# Substitutions in a nanobody against a winged helix-turn-helix protein

The target is a winged helix-turn-helix domain-containing protein from Burkholderiales.

Target sequence: MTTPDDKRKALASILAAHPGNSCTVQCVRIRAALSQFSLTTFEAMRQLDVYDPRARVLQLRNAGESITTTWTRIATESGDLHRVGVYVLATGAPR

Starting nanobody, numbered sequentially along the chain: EVQLVESGGGVVQPGGSLRLSCAASGFTFSKYWMYWYRQAAGIERELIATISTGGVGMYVDSVKGRFTISRDNSENTMYLQMNSLRAEDTGLYYCARDDLRNLDPLYWGQGTLVTVSS

Predicted complex (target, then binder):
């Protein structure tokens, strides 16, 4: 079972283990995160230092990863509900 | 146990070529992305290339167009073809398999030394 603090710590560890700005390294970070949990676009940007998560996920899909996008709603700082894309690796049980 | 054994390193002149191999055992090789890293003296290991389970290679900019990563799942072996070698390519080359569930350790081989000198 993964708590929000556990996820945040794991994402920080992924960023520390795979430093750099190349698109390849960003894909590696996203793949590592998706092997353990779902990942919002917001989490990819802020906690994995990924500037364009949609483009990186496209690269991963082209490399053969079965990544689906689902949607959830979150309240923003203004109180409005916004739909947020959530990436999920569709390989069955987590590895 | 997971074992990764690199080979194929050596001394070459600038502009030359080498082909590195990584022999894997102790896991289902075909189900994992594999990685090549290198480490020059006094510098941390850096990722240079990765290859998906289906054989799609991705490269960092410094090696793109010169290096080609490949794999043979029937032989449990990954390769790195290095062309147009430069002095800055000198270093210890490691193959690696991630451990996505634990994130640490990343499984590593012992490394194979590549020296590019005139």
């Amino acid at each position: 079972m993964t708590t929000p603090d556990d996820k945040r710590k794991a994402l920080a560890s992924i960023l520390a283990a795979h430093p750099g700005n190349s698109c390849t390294v960003q894909c590696v970070r996203i793949r590592a995160a998706l092997s353990q949990f779902s990942l919002t676009t917001f989490e990819a940007m802020r906690q994995l230092d990924v500037y364009d998560p949609r483009a990186r996920v496209l690269q991963l899909r082209n490399a053969g990863e079965s990544i689906t996008t689902t949607w959830t709603r979150i309240a923003t700082e203004s109180g409005d509900l916004h739909r947020v894309g959530v990436y999920v690796l569709a390989t069955g049980a987590p590895r | 146990e997971v074992q990764l054994v690199e080979s194929g390193g050596g001394v070459v002149q600038p502009g030359g070529s080498l082909r590195l191999s990584c022999a894997a055992s102790g896991f289902t090789f075909s189900k994992y992305w594999m990685y090549w890293y290198r480490q020059a003296a006094g510098i941390e290991r850096e990722l240079i290339a990765t290859i998906s389970t289906g054989g799609v290679g991705m490269y960092v900019d410094s090696v793109k167009g010169r290096f080609t990563i490949s794999r043979d799942n029937s032989e449990n072996t990954m390769y790195l073809q290095m062309n147009s070698l430069r002095a800055e390519d000198t270093g210890l080359y490691y193959c690696a398999r991630d451990d996505l569930r634990n994130l640490d350790p990343l499984y590593w081989g012992q490394g194979t030394l590549v020296t590019v000198s005139s």

All structures and binding outcomes described here are computed predictions rather than measurements.

## Candidate 1: p.Leu100Tyr

The starting nanobody is the first reference for comparison. Its Leu100, in CDR3, rests against target Arg31, Ala32 and Ser35 and makes a backbone hydrogen bond to Ser35. With tyrosine here, the candidate ranks far lower. No reliable binding pose emerges, possibly because the larger ring cannot fit so close to the target helix.

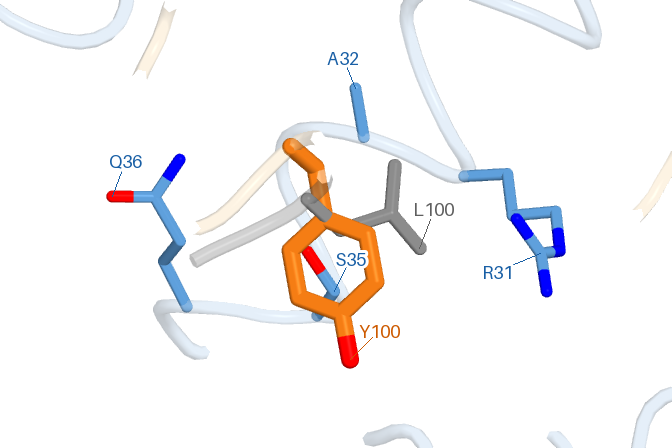
The p.Leu100Tyr site, with the old side chain gray, the new one orange, and target Arg31, Ala32, Ser35 and Gln36 blue. Here and below, any dashes link polar atoms that lie close in one sampled model; the text follows the consensus of the predictions, so the two can differ.

## Candidate 2: p.Thr50Met

Methionine replaces CDR2's Thr50, which only grazes target Thr24. The result ranks far below the reference and cannot be placed on the target with confidence. A long side chain may need more room than this position offers.

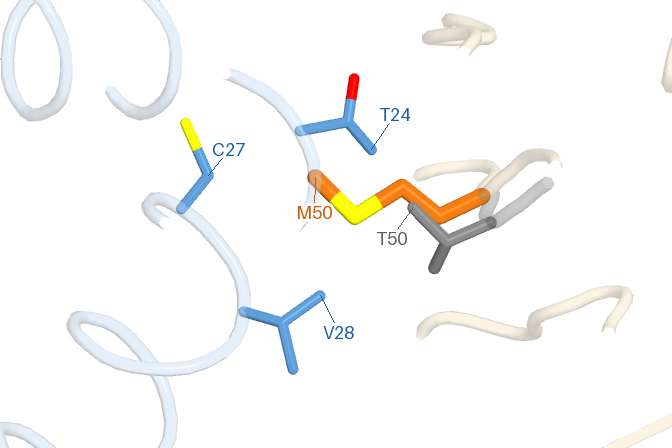
The p.Thr50Met substitution beside target Thr24, Cys27 and Val28.

## Candidate 3: p.Thr50Arg + p.Arg101Leu + p.Leu103Tyr

Binder Thr50 lightly touches target Thr24. In CDR3, Arg101 brushes target Ser35 and Arg95, while Leu103 lies against Ala10, Ser13, Ile14 and Gln36. Changing all three ranks the candidate much lower and leaves its pose uncertain. Crowding at position 50 would agree with the methionine result, but either CDR3 substitution could also contribute.

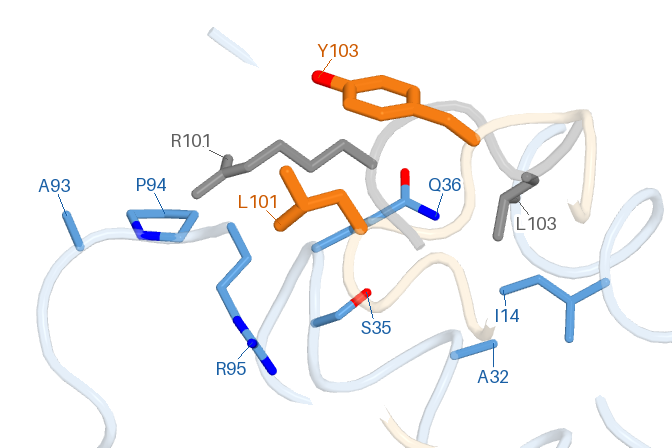
The p.Leu103Tyr and p.Arg101Leu substitutions overlaid on the reference pose, near target Ile14, Ser35, Gln36 and Arg95.

## Candidate 4: p.Tyr32Trp + p.Arg101Lys

This pair enlarges a CDR1 ring and exchanges one positive CDR3 residue for another. Both original residues skim target Arg95, and Arg101 also reaches target Ser35. The candidate ranks lower. It has no dependable pose, so contacts cannot explain why these chemically conservative changes carry a cost.

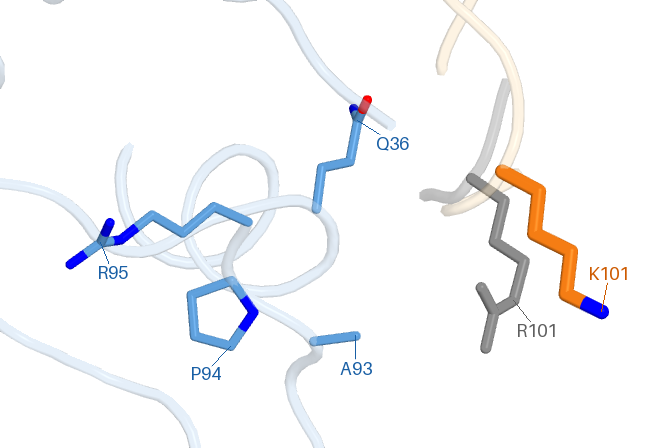
The p.Arg101Lys substitution with target Gln36, Ala93, Pro94 and Arg95.

## Candidate 5: p.Trp33Asn

Trp33 in CDR1 spreads across target Arg31, Leu60, Ala63 and Glu65 and hydrogen-bonds to Glu65. Asparagine in its place ranks far lower, with no convincing pose. The small polar amide probably gives up the ring's nonpolar packing without supplying anything in return.

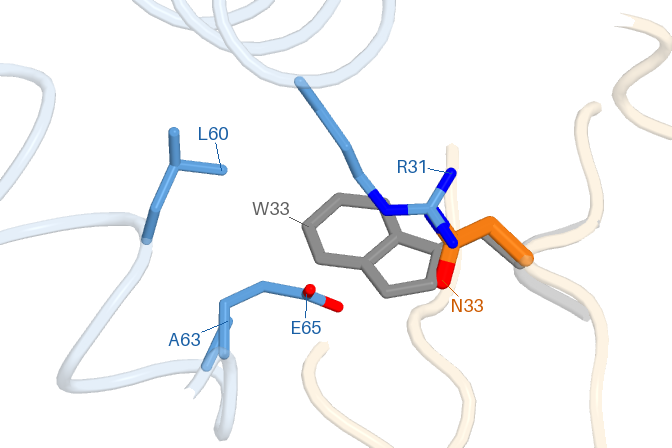
The p.Trp33Asn substitution overlaid on the reference pose, among target Arg31, Leu60, Ala63 and Glu65.

## Candidate 6: p.Ser52Gly

Glycine removes the side chain of CDR2's Ser52, which touches target Ala63 and hydrogen-bonds to its backbone. This candidate ranks much lower, and its placement is unresolved. Loss of the hydroxyl is a plausible cause, as is added flexibility in the loop.

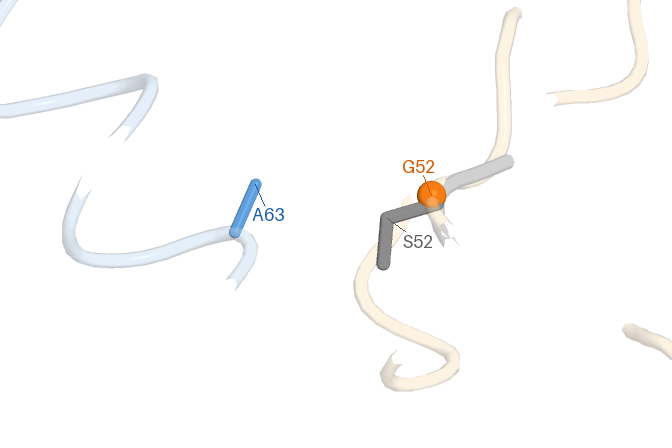
The p.Ser52Gly substitution next to target Ala63.

## Candidate 7: p.Gly54Ala

Alanine adds a methyl group at CDR2's Gly54, which has no consistent contact with the target. The candidate ranks higher and becomes the reference, so later candidates carry Ala54.

The new residue only just reaches target Ala63. Because alanine allows fewer backbone conformations than glycine, the benefit may come more from steadying the loop than from that faint contact.

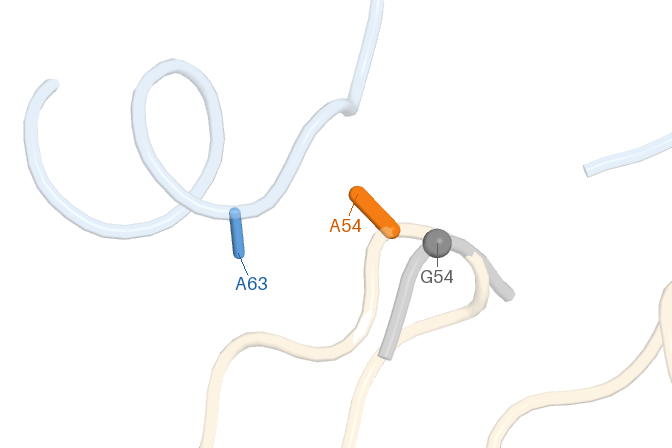
The p.Gly54Ala substitution near target Ala63.

## Candidate 8: p.Lys31Tyr + p.Thr53Asp + p.Asp98Trp

In the new reference, CDR1's Lys31 leans on target Pro94, CDR2's Thr53 has no lasting contact, and CDR3's Asp98 grazes target Arg31. Together the substitutions rank far lower and yield no trustworthy pose. Asp98 forms a salt bridge with Arg31 in the starting design, so a bulky neutral replacement is a reasonable suspect, although its effect is not isolated.

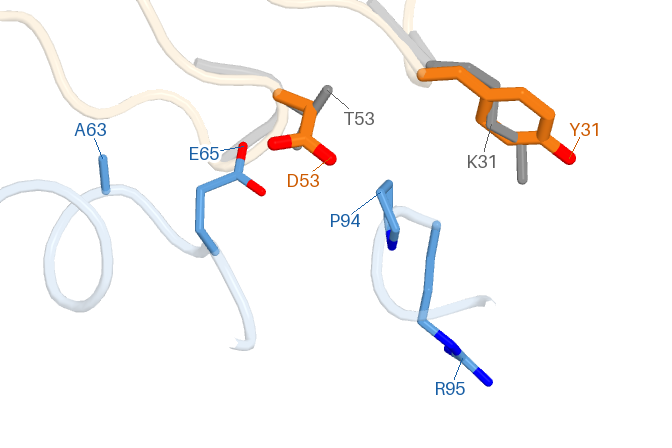
The p.Thr53Asp and p.Lys31Tyr substitutions with target Ala63, Glu65, Pro94 and Arg95.

## Candidate 9: p.Tyr35Trp + p.Thr53Ala + p.Val56Ala

Tyr35 in CDR1 sits against target Val28 and hydrogen-bonds to Arg31. In CDR2, Thr53 makes no stable contact and Val56 meets target Ala63. The combination ranks far below the reference.

Trp35 contacts target His18 and Val28 but lacks the bond to Arg31. Ala53 stays unengaged, Ala56 still meets Ala63, and binder Leu103 gains a backbone hydrogen bond to His18. Losing the tyrosine hydroxyl or shrinking the valine may outweigh these additions.

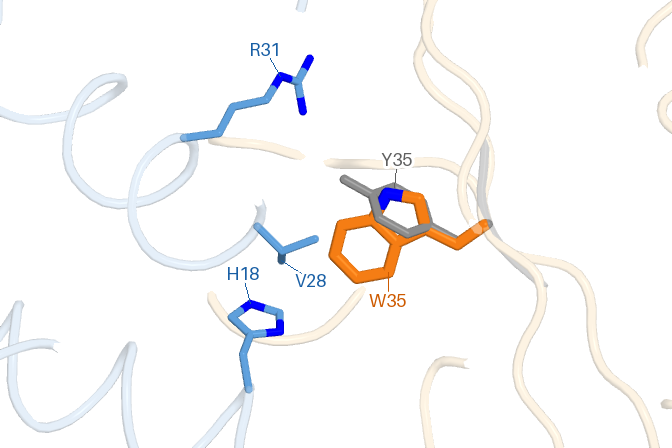
The p.Tyr35Trp substitution among target His18, Val28 and Arg31.

## Candidate 10: p.Ser52Arg

Binder Ser52, hydrogen-bonded to the backbone of target Ala63, now becomes a long, charged arginine. The candidate ranks much lower, without a credible pose. Taken with the glycine result, this suggests that the site suits a compact side chain able to make a hydrogen bond at close range.

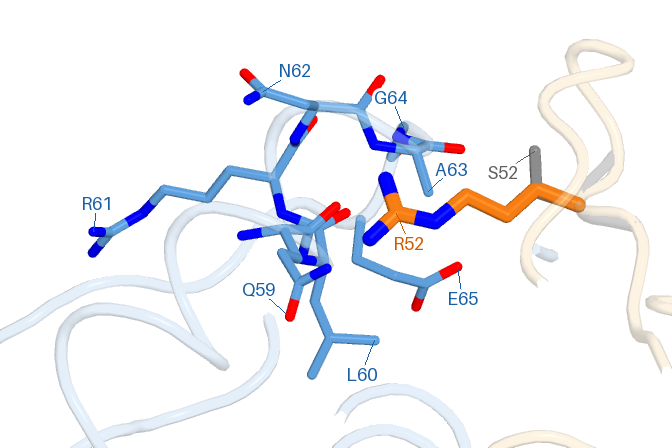
The p.Ser52Arg substitution overlaid on the reference pose, alongside target residues Gln59 through Glu65.

## Candidate 11: p.Trp33Pro + p.Met58Leu

Binder Trp33 covers target Arg31, Leu60, Ala63 and Glu65, while Met58 in CDR2 lies on target Thr24 and Cys27. Replacing both leaves the rank about unchanged, and the reference stays.

Pro33 keeps only Arg31, and Leu58 only Cys27. Binder Val60 loses target Ser22, while Leu100 loses Arg31 and its bond to Ser35. In exchange, binder Tyr35 and Tyr37 engage target His18, and Leu47 meets Thr24. These gains may offset the losses, making the tryptophan dispensable in this combination.

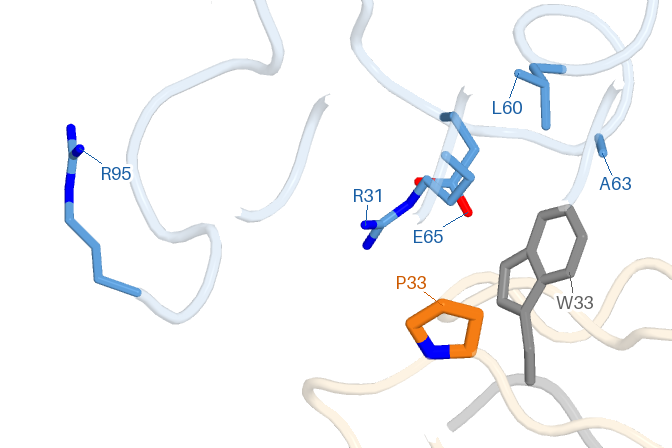
The p.Trp33Pro substitution with target Arg31, Leu60, Ala63, Glu65 and Arg95.

## Candidate 12: p.Lys31Phe + p.Val56Ile + p.Tyr59Leu

Binder Lys31 and Val56 touch target Pro94 and Ala63, respectively, and the backbone of CDR2's Tyr59 hydrogen-bonds to target Thr24. This more hydrophobic candidate ranks lower. All those interactions survive, and binder Phe31 and Tyr32 additionally settle against target Arg95, so the contacts do not account for the decline.

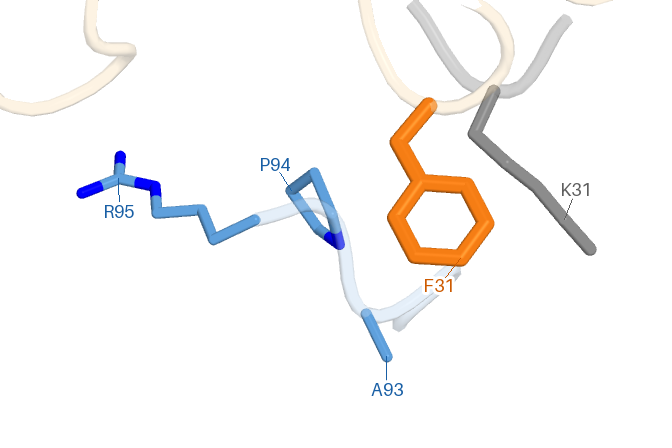
The p.Lys31Phe substitution beside target Ala93, Pro94 and Arg95.

## Candidate 13: p.Leu103Pro + p.Asp104Gly

In CDR3, Leu103 rests on the target helix at Ser13 and Ile14, while Asp104 has no regular partner. The proline and glycine pair ranks higher, and both join Ala54 in the reference.

Pro103 retains the helix contacts and adds a backbone hydrogen bond to target His18. Gly104 brushes target Ala17 and His18, and binder Met58 picks up target Gln59. A rigid proline beside a flexible glycine may help the loop turn toward His18, though neither substitution is tested alone.

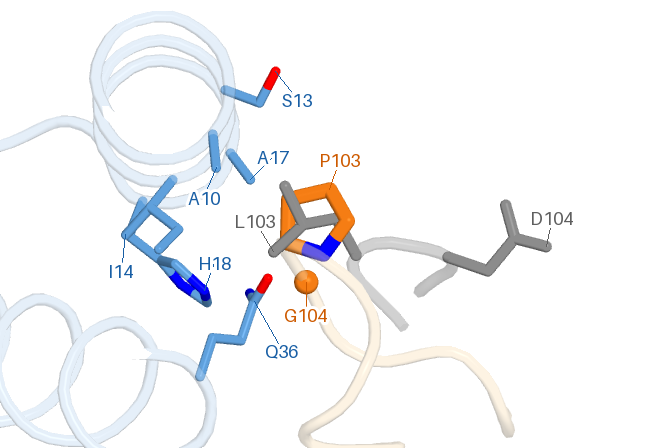
The p.Leu103Pro + p.Asp104Gly pair near target Ser13, Ile14, Ala17 and His18.

## Candidate 14: p.Tyr32Asp + p.Trp33Thr + p.Tyr59Leu

Three binder aromatics change: Tyr32, which skims target Arg95; Trp33, which spans Arg31, Leu60, Ala63 and Glu65; and Tyr59, whose backbone bonds to Thr24. The candidate ranks far lower and has no well-defined pose. Uncompensated loss of tryptophan packing could be responsible, but so could the new charge, and Leu59 also appears in lower-ranking candidate 12.

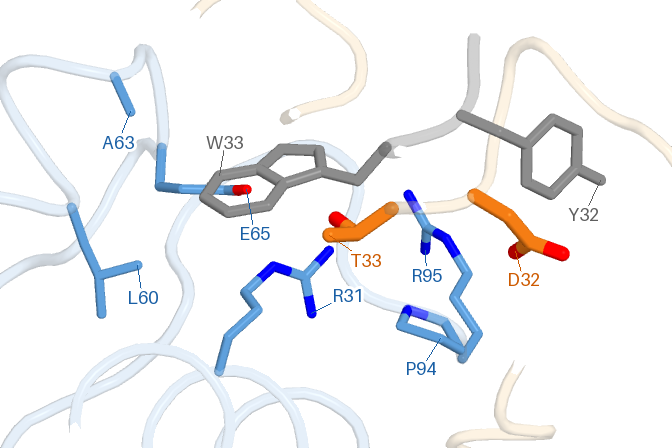
The p.Trp33Thr and p.Tyr32Asp substitutions with target Arg31, Leu60, Ala63, Glu65 and Arg95.

## Candidate 15: p.Tyr32Trp + p.Tyr35Glu + p.Met58Tyr

Binder Tyr32 grazes target Arg95, Tyr35 touches Val28 and bonds to Arg31, and Met58 lies across Thr24, Cys27 and Gln59. With all three replaced, the design ranks much lower and its placement is doubtful. Glutamate may be a poor neighbor for nonpolar Val28, although the larger rings at the other two positions could matter too.

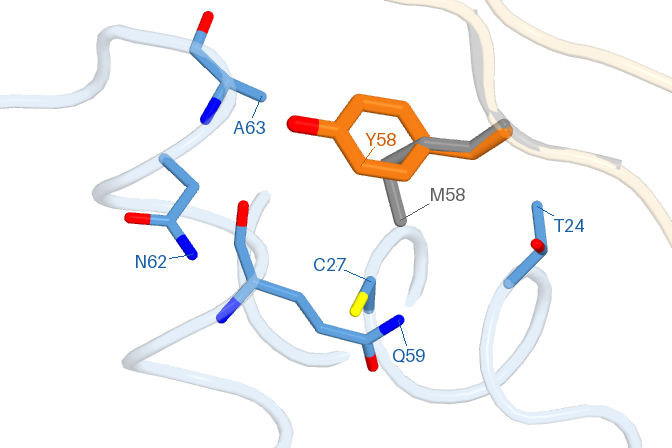
The p.Met58Tyr substitution overlaid on the reference pose, near target Thr24, Cys27, Gln59 and Ala63.

## Candidate 16: p.Ser52Asn + p.Tyr59Trp

Both CDR2 positions make hydrogen bonds, Ser52 to the backbone of target Ala63 and Tyr59 through its own backbone to target Thr24. The pair of substitutions ranks far below the reference.

Both bonds persist, Asn52 adds another to target Glu65, and binder Pro103 reaches target Gln36. However, binder Trp33 loses Ala63, Tyr35 its bond to Arg31, and Val60 its contact with Ser22. The larger residues may be nudging the surrounding interface out of register.

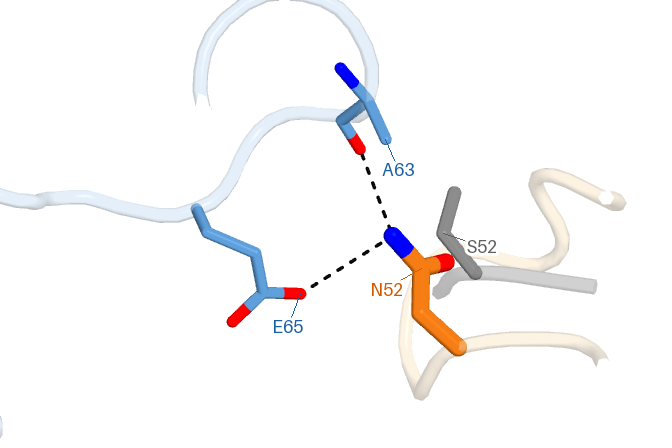
The p.Ser52Asn substitution beside target Ala63 and Glu65.

## Candidate 17: p.Lys31Ser + p.Met58Phe

Binder Lys31 now only brushes target Pro94, whereas Met58 contacts Thr24, Cys27 and Gln59. This candidate ranks about level with the reference and is not carried forward.

Ser31 still grazes Pro94. Phe58 keeps the methionine's partners and adds target Ala63, while binder Leu47 loses target Val25. The patch appears to accept another hydrophobic shape without clear benefit.

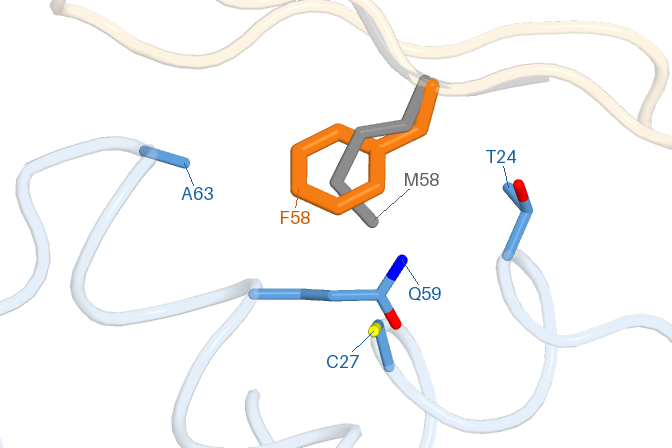
The p.Met58Phe substitution among target Thr24, Cys27, Gln59 and Ala63.

## Candidate 18: p.Arg101Ser + p.Asn102Arg + p.Pro105Gly

Within CDR3, Arg101 lightly touches target Gln36, Asn102 has no persistent contact, and Pro105 rests on target His18. The candidate ranks higher and becomes the reference.

Ser101 and Gly105 make no consistent contact, and Arg102 merely skims Gln36. Elsewhere, framework Tyr37 and the backbone of binder Gly104 gain hydrogen bonds to His18, and Pro103 reaches target Ala10. Binder Leu100 lets go of target Arg31 and Ser35, including the backbone bond. The substitutions probably act indirectly, letting CDR3 resettle around His18, but their separate contributions are unknown.

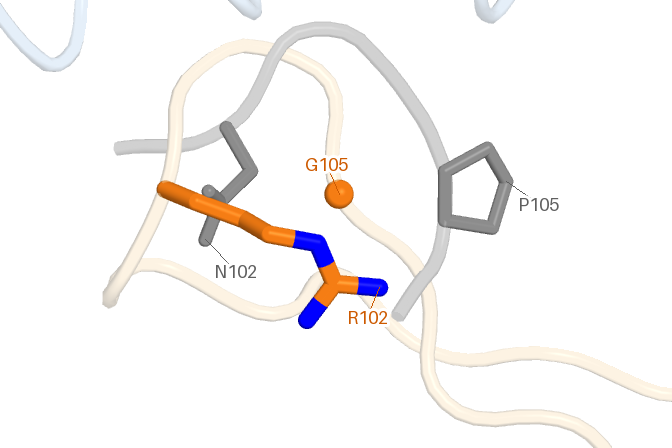
The p.Pro105Gly and p.Asn102Arg substitutions, with the previous binder overlaid on the new pose and no target residue near enough to draw.

## The resulting design

Candidate 18 is the best overall and ranks far higher than the starting nanobody, with a confidently predicted interface. It carries p.Gly54Ala + p.Arg101Ser + p.Asn102Arg + p.Leu103Pro + p.Asp104Gly + p.Pro105Gly.

Final sequence: EVQLVESGGGVVQPGGSLRLSCAASGFTFSKYWMYWYRQAAGIERELIATISTAGVGMYVDSVKGRFTISRDNSENTMYLQMNSLRAEDTGLYYCARDDLSRPGGLYWGQGTLVTVSS

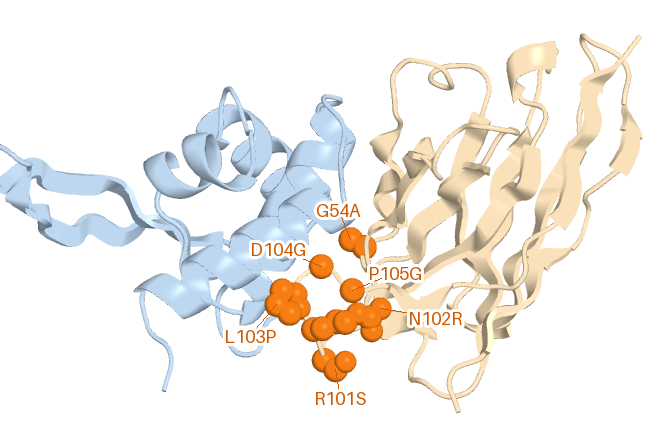
The whole final complex, with the target pale blue, the binder pale orange, and side chains that differ from the start as orange spheres.

## What this target wants from a binder

The predictions favor keeping the CDR1 and CDR2 core. Binder Trp33 supplies a broad ring over target Arg31, Leu60, Ala63 and Glu65, although proline is tolerated alongside Leu58. Tyr35 offers a ring to target Val28 and a hydrogen bond to Arg31, which also pairs with acidic binder Asp98. Near target Ala63, the preferred residues are small, polar Ser52, alanine at 54 and nonpolar Val56. Position 58 appears to suit a hydrophobic side chain against target Cys27.

In CDR3, the predictions favor a loop that sets Pro103 against target Ala10 and Ile14 and presents the Gly104 backbone to His18, supported by binder Tyr37 and Leu106. Framework Leu47 and Val60 add nonpolar contact around target Ser22, Thr24 and Val25, where the backbone of binder Tyr59 bonds to Thr24.

The predictions argue against long side chains at binder position 50, replacing Ser52, asparagine at 33 and tyrosine at 100. No candidate that introduces or enlarges an aromatic ring ranks higher, and every improvement includes a glycine or proline change, suggesting that loop shape offers more here than added bulk.